# A nanobody against Rosistilla acylphosphatase

## The starting interface

The starting design was a 119-residue nanobody (VHH), modelled in complex with acylphosphatase from Rosistilla. All structures and binding effects described here were computed, and none was measured. Residues are numbered sequentially along each chain, not by an antibody scheme.

Target: MERIEVFYRGHVQGVGFRYNACEQADGLVVTGWVQNLPDRRVQMVAEGSVGDLKELLRRIDFSMSGNIRDKSVAWQAATGQLAPFQIKH

Starting nanobody: QVQLQESGGGLVQAGGSLRLSCAASGIIFSRAWLAWYRQTPGKQRERIAIISPTGRTLYVDSVKGRFTISRDDAKNTMYLQMNSLIPEDTAVYYCNLWDNPPGGGQEFWGRGTQVTVSS

The nanobody sat across two loops of the target. Its Trp33, in CDR1, bridged them by lying against target Val29 and Pro84. From CDR2, Arg56 and Leu58 also covered Val29, and Arg56 added a hydrogen bond to the target's Gly27 backbone and a salt bridge to its Asp52. From CDR3, Trp98 rested on target Ala83 and Pro84, and Pro101 on Pro84. Framework Arg47 hydrogen-bonded along the target stretch from Gly80 to Leu82.

Each step made substitutions in the nanobody and was compared with the parent sequence, the best design up to that point.

## CDR2 and the tip of CDR3

The first step, R56L, left predicted affinity essentially unchanged, and the parent sequence was retained. Leucine kept the contact with target Val29 but could form neither the Gly27 hydrogen bond nor the Asp52 salt bridge. The nanobody's Trp98 gained a contact with target Gln86, which may have offset the loss.

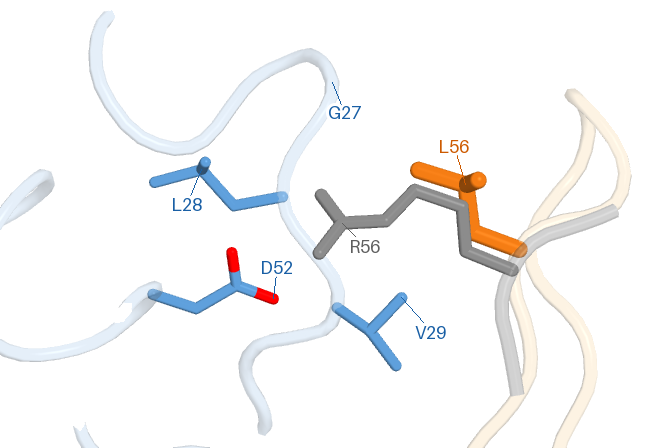
R56L beside target Gly27, Val29 and Asp52, with the old side chain in gray, the new one in orange and target residues in blue. Each close-up shows one of several predicted models, with close polar atoms joined by dashes; a bond that most other predictions lack is treated as absent in the text.

With I50S+R56Q+L58R, predicted affinity fell sharply, and the variant was discarded. No reliable binding geometry emerged. The substitutions replaced both CDR2 side chains covering target Val29, along with an isoleucine that grazed target Thr31. Polar groups may suit this nonpolar patch poorly, but no single substitution could be blamed.

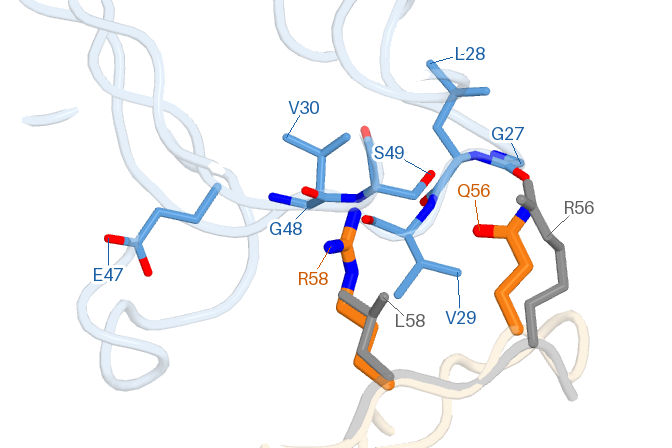
R56Q and L58R laid onto the parent's pose, near target Gly27, Val29, Gly48 and Ser49.

D99E+G103D increased predicted affinity and became the parent sequence. Neither position had touched the target consistently. Glu99 still did not, and Asp103 only brushed target His89, but the neighbouring Pro102 gained a main-chain hydrogen bond with target Ile87. Replacing a flexible glycine may have steadied CDR3, although the two substitutions were not tested separately.

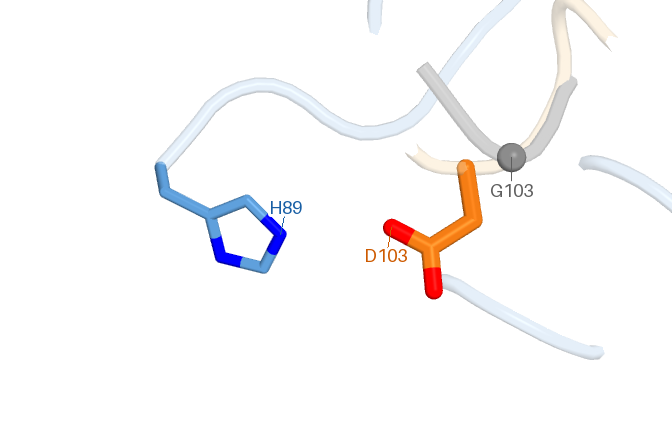
G103D near target His89.

R56Y brought a large decrease in predicted affinity and was rejected. Arginine had reached target Gly27, Val29 and Asp52, whereas the tyrosine variant could not be placed with confidence. A rigid, uncharged ring may fit poorly where a flexible chain had lain.

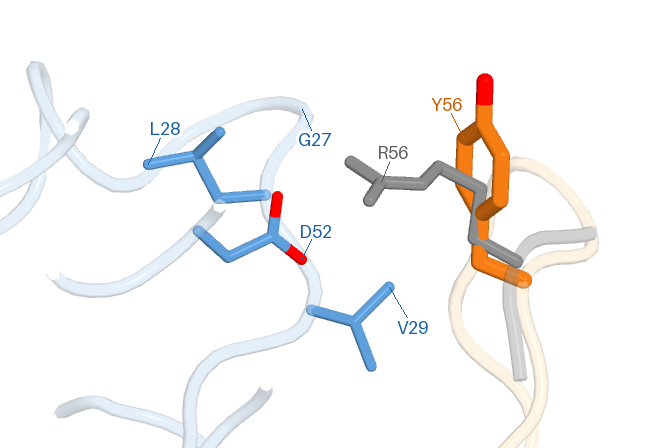
R56Y with target Gly27, Val29 and Asp52.

Predicted affinity also fell with R56T, though less steeply, and Arg56 stayed. Threonine touched target Val29 but lost the bonds to Gly27 and Asp52, and the nanobody's Arg47 no longer lay against target Gln81. Leucine had given up the same bonds without a net cost, so threonine's short, branched shape probably mattered too.

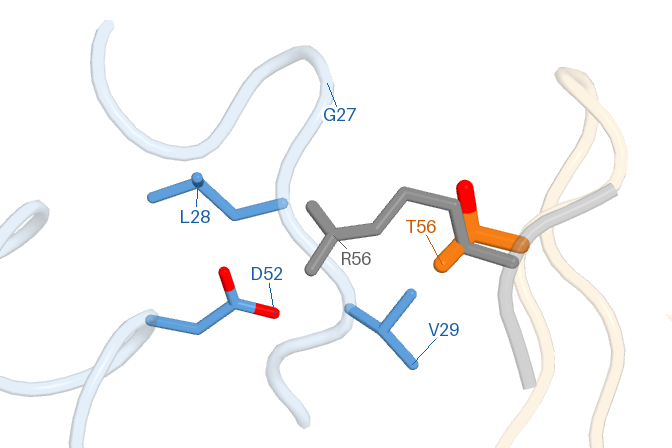
R56T with target Gly27, Val29 and Asp52.

## The edges of the binding surface

T54N raised predicted affinity and was carried forward. Threonine had made no lasting contact, whereas the asparagine amide, which reaches slightly farther, hydrogen-bonded to the target's Gly27 backbone. CDR3 also settled closer, with Pro102 against target Tyr19 and Asp103 against His89. The gain may therefore have reflected the overall seating as well as the new bond.

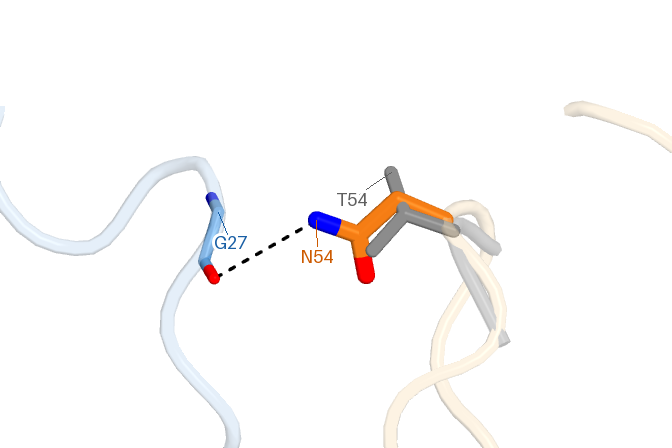
T54N beside target Gly27.

Predicted affinity decreased with N100Y+D103S, which was not kept. In the parent sequence, Asp103 now hydrogen-bonded to target Tyr19 and His89, but serine merely grazed His89. Tyr100 lost asparagine's faint contacts with target Pro84 and Phe85, and Pro102 left Tyr19. The missing carboxylate was a plausible cause, though position 100 may have contributed.

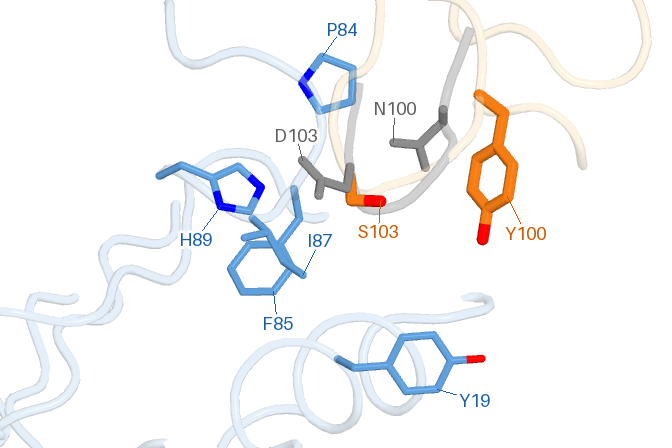
N100Y and D103S among target Tyr19, Pro84, Phe85 and His89.

I50P+L58A+P102L lowered predicted affinity greatly and was dropped. The complex had no dependable model. Alanine shortened a side chain that had covered target Val29, and leucine replaced a proline lying against target Tyr19 and Cys22. Proline at position 50 could also have distorted the nanobody's own strand. These effects could not be separated.

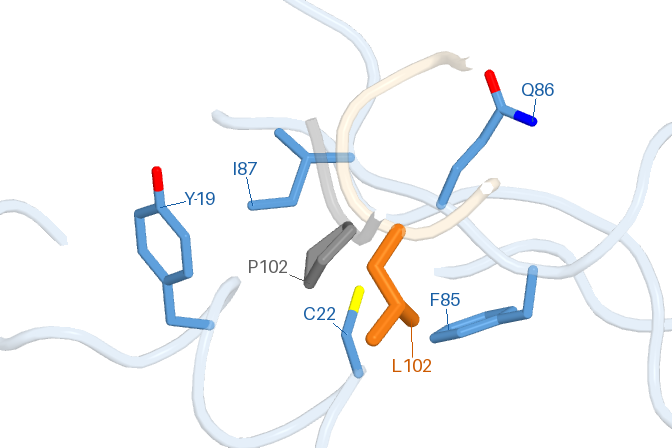
P102L near target Tyr19, Cys22 and Ile87.

A steep fall in predicted affinity followed S52R+R56H+T57Q, so the parent sequence stood. The binding orientation was again uncertain. The nanobody's Ser52 and Thr57 had only skimmed target Val29, and longer side chains may have crowded it. Histidine, shorter than arginine and mostly uncharged, was also unlikely to preserve the salt bridge to target Asp52.

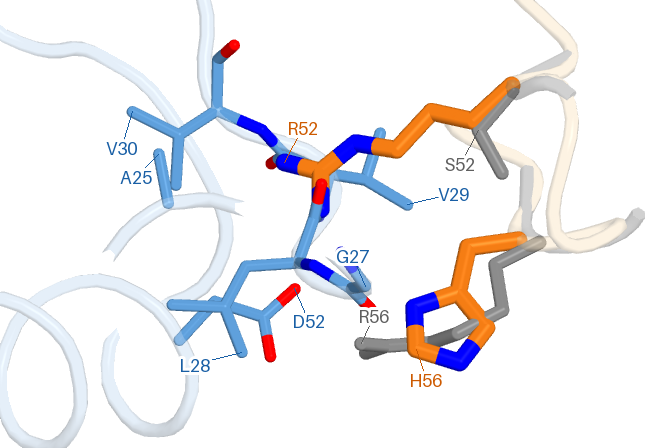
S52R and R56H laid onto the parent's pose, near target Gly27, Val29 and Asp52.

## Around Val29 and Pro84

W33I on its own caused a large fall in predicted affinity, and the tryptophan was retained. The variant had no convincing placement on the target. The broad indole ring had spanned target Val29 and Pro84, and isoleucine was probably too small to join the two loops in the same way.

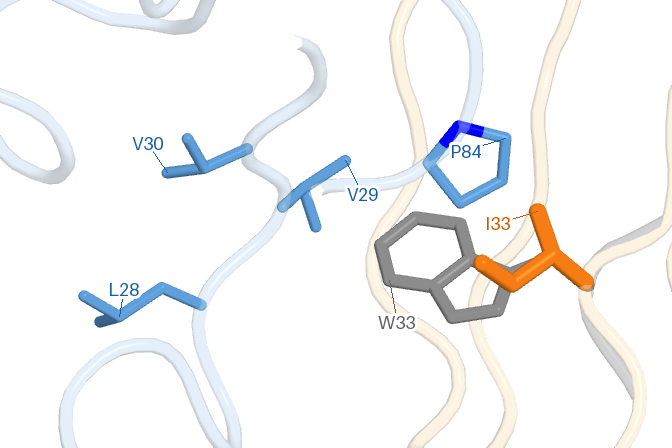
W33I laid onto the parent's pose, between target Val29 and Pro84.

With R56I, predicted affinity decreased sharply, and the substitution was rejected. Isoleucine kept the contact with target Val29 and lost the bonds to Gly27 and Asp52, while the nanobody's Pro102 slipped off target Tyr19. These local contacts matched those of leucine, so they did not explain the different outcome. Branching next to the backbone, shared with threonine, may have been unfavourable, but leucine had also been tested in an earlier parent sequence.

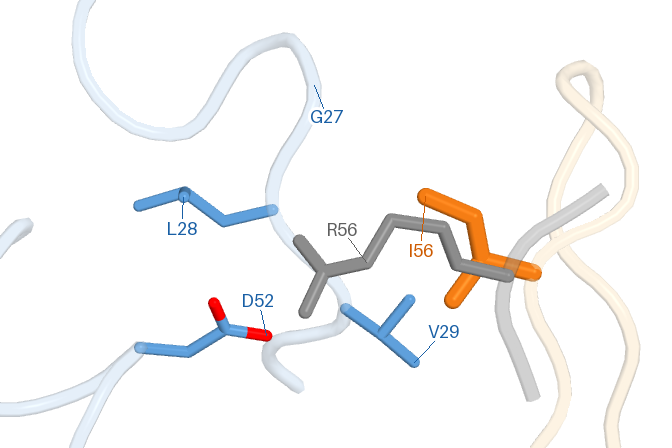
R56I with target Gly27, Val29 and Asp52.

N54F+N100E+D103G was set aside after predicted affinity fell substantially. Phe54 could not make the hydrogen bond to target Gly27 and only brushed Asp26. Glu100 found no stable partner, and Gly103 gave up the bonds to target Tyr19 and His89. The nanobody's Leu58 gained contacts with target Gly48 and Ser49, but its Arg47 lost hold of Gly80 and Gln81. Losses so widely spread suggested that the whole nanobody had shifted.

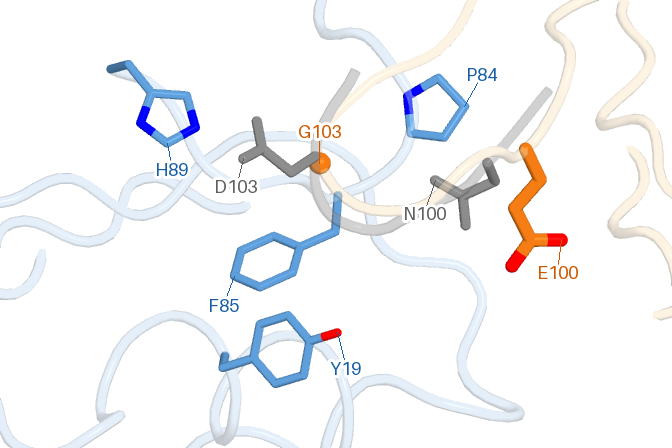
N100E and D103G among target Tyr19, Pro84, Phe85 and His89.

L58V decreased predicted affinity and was not adopted. The shorter valine touched target Met1 in place of Val29. In CDR3, Pro101 and Asp103 gained contacts with target Pro84 and Ile87, while Pro102 and Asp103 stopped resting against Tyr19 and His89, respectively. Leucine's reach to Val29 appeared to help position the nanobody.

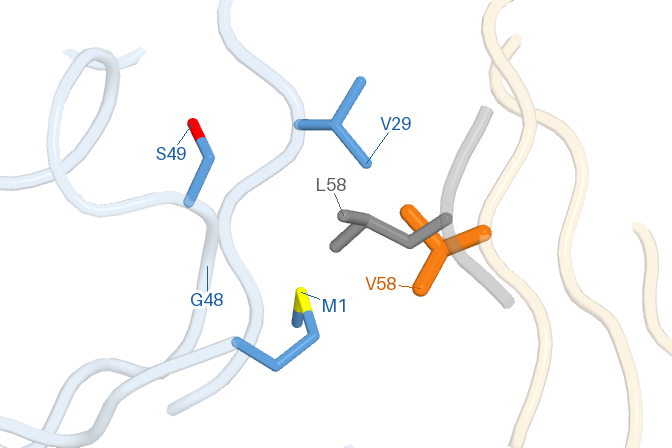
L58V among target Met1, Val29, Gly48 and Ser49.

Predicted affinity fell a long way with S52W+T57F+W98F, and none of the three was kept. Trp52 spread over target Val29, Val30 and Thr31, but the nanobody's Trp33 lost Val29, while Phe57 remained peripheral. Phe98 held target Pro84 without reaching Ala83 or Gln86. Ile50 gained contact with Pro84, but Pro102 lost target Tyr19 and its main-chain bond to Ile87. The new aromatic contacts seemed to come at the expense of established ones.

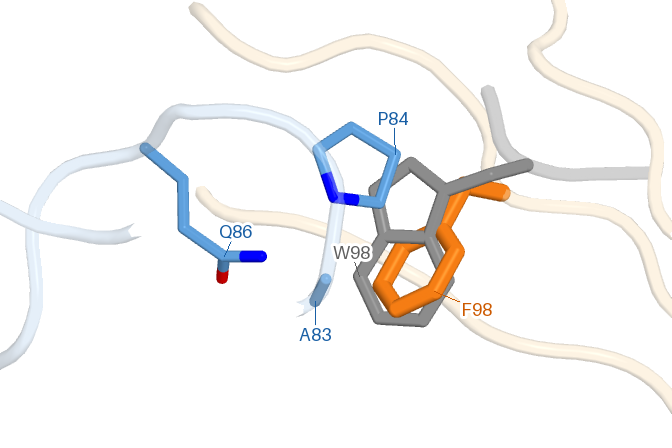
W98F beside target Ala83, Pro84 and Gln86.

D103S+G105S produced a decrease in predicted affinity, leaving the parent sequence in place. Ser103 lost aspartate's contacts with target Tyr19 and His89, and Ser105 only grazed Gln86. The nanobody's Trp98 parted from Gln86, and its Pro102 from Ile87. Every variant that removed Asp103 had now fared worse, which suggested a useful role for it, though each carried other substitutions.

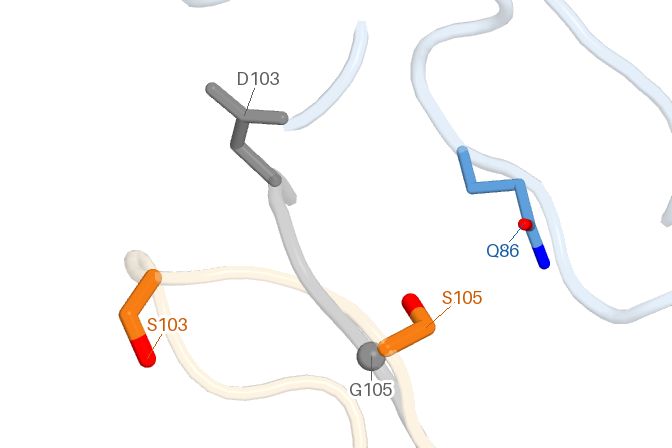
D103S and G105S near target Gln86, with the parent nanobody laid onto the variant's pose.

For L58Y, the fall in predicted affinity was large, and Leu58 was retained. Like valine, tyrosine met target Met1 instead of Val29. The nanobody's Arg47 lost its contacts with target Gln81, and Asp103 no longer lay against His89. With a smaller and a larger residue both disfavoured, this position appeared to depend on leucine's particular shape.

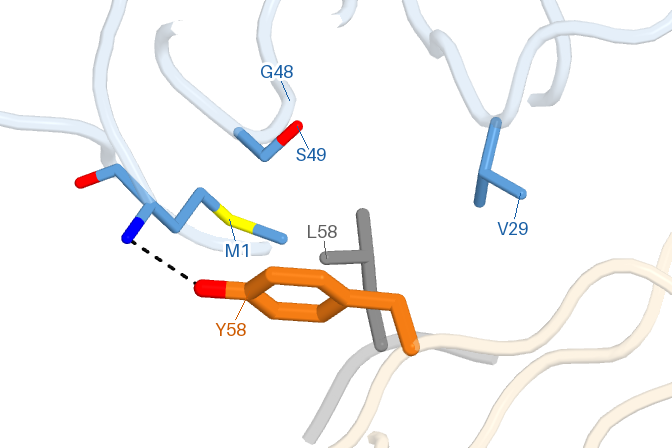
L58Y among target Met1, Val29, Gly48 and Ser49.

## The target helix and the Gly27 loop

Predicted affinity rose with P102Y, which entered the parent sequence. Tyrosine preserved proline's main-chain bond with target Ile87 and its contact with Cys22, though not the contact with Tyr19. It also hydrogen-bonded to the Cys22 backbone, which proline's side chain cannot do. Nearby, Pro101 settled against target Pro84, and Asp103 leaned on Ile87 instead of His89. A ring tipped with a hydroxyl seemed well suited to this helix, offering both nonpolar surface and a partner for its backbone.

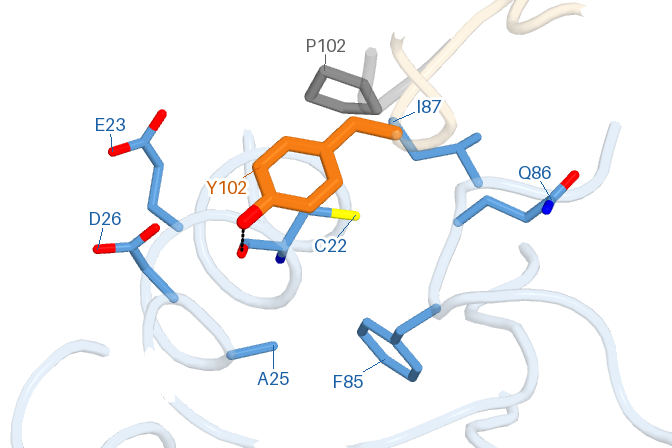
P102Y with target Cys22, Glu23 and Ile87.

S52A+N54H+T57N increased predicted affinity and was adopted. Ala52 and Asn57 only skimmed target Val29, as their predecessors had. Asn54 had by then become marginal at target Gly27, and His54 made no consistent contact. The gains lay elsewhere, with Leu58 reaching target Gly48 and Tyr102 lying against Tyr19 and Glu23. The substitutions may have adjusted the nanobody's seating, but their own contacts did not explain the result.

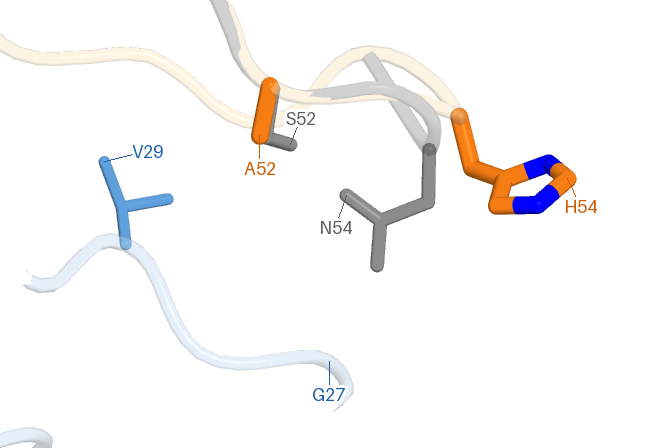
S52A and N54H near target Gly27 and Val29.

## The assembled interface

That variant was the best overall. It differed from the start by S52A+T54H+T57N+D99E+P102Y+G103D, and its predicted affinity was far higher, with a confidently modelled interface.

Final nanobody: QVQLQESGGGLVQAGGSLRLSCAASGIIFSRAWLAWYRQTPGKQRERIAIIAPHGRNLYVDSVKGRFTISRDDAKNTMYLQMNSLIPEDTAVYYCNLWENPYDGGQEFWGRGTQVTVSS

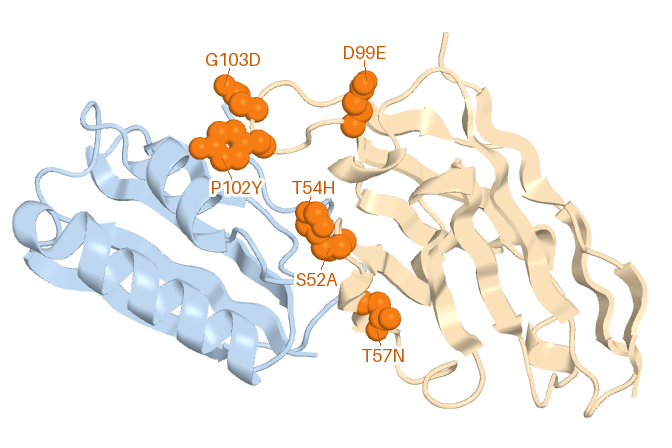
The final complex, with the target in pale blue, the nanobody in pale orange and side chains that differ from the start as orange spheres.

The predictions favoured a nonpolar core over target Val29 and Pro84, with a broad ring at nanobody position 33 and leucine at 58, alongside Trp98 and Pro101. Polar contacts flanked this core. Arg47, never varied, held the target backbone from Gly80 to Leu82, and Arg56 reached target Gly27 and Asp52. Leucine was the only tested replacement at 56 without a predicted cost.

At the tip of CDR3, the predictions favoured tyrosine at 102, which in the final model lay along target Tyr19, Cys22 and Glu23, hydrogen-bonded to the Tyr19 backbone and kept the main-chain bond to Ile87. With less certainty, they favoured aspartate at 103 as a hydrogen-bond partner for target Tyr19 and His89.

They argued against isoleucine at 33, valine or tyrosine at 58, and tyrosine or β-branched residues at 56. Bulky side chains at 52 and 57 were also disfavoured, though they were tested only in combination with other substitutions.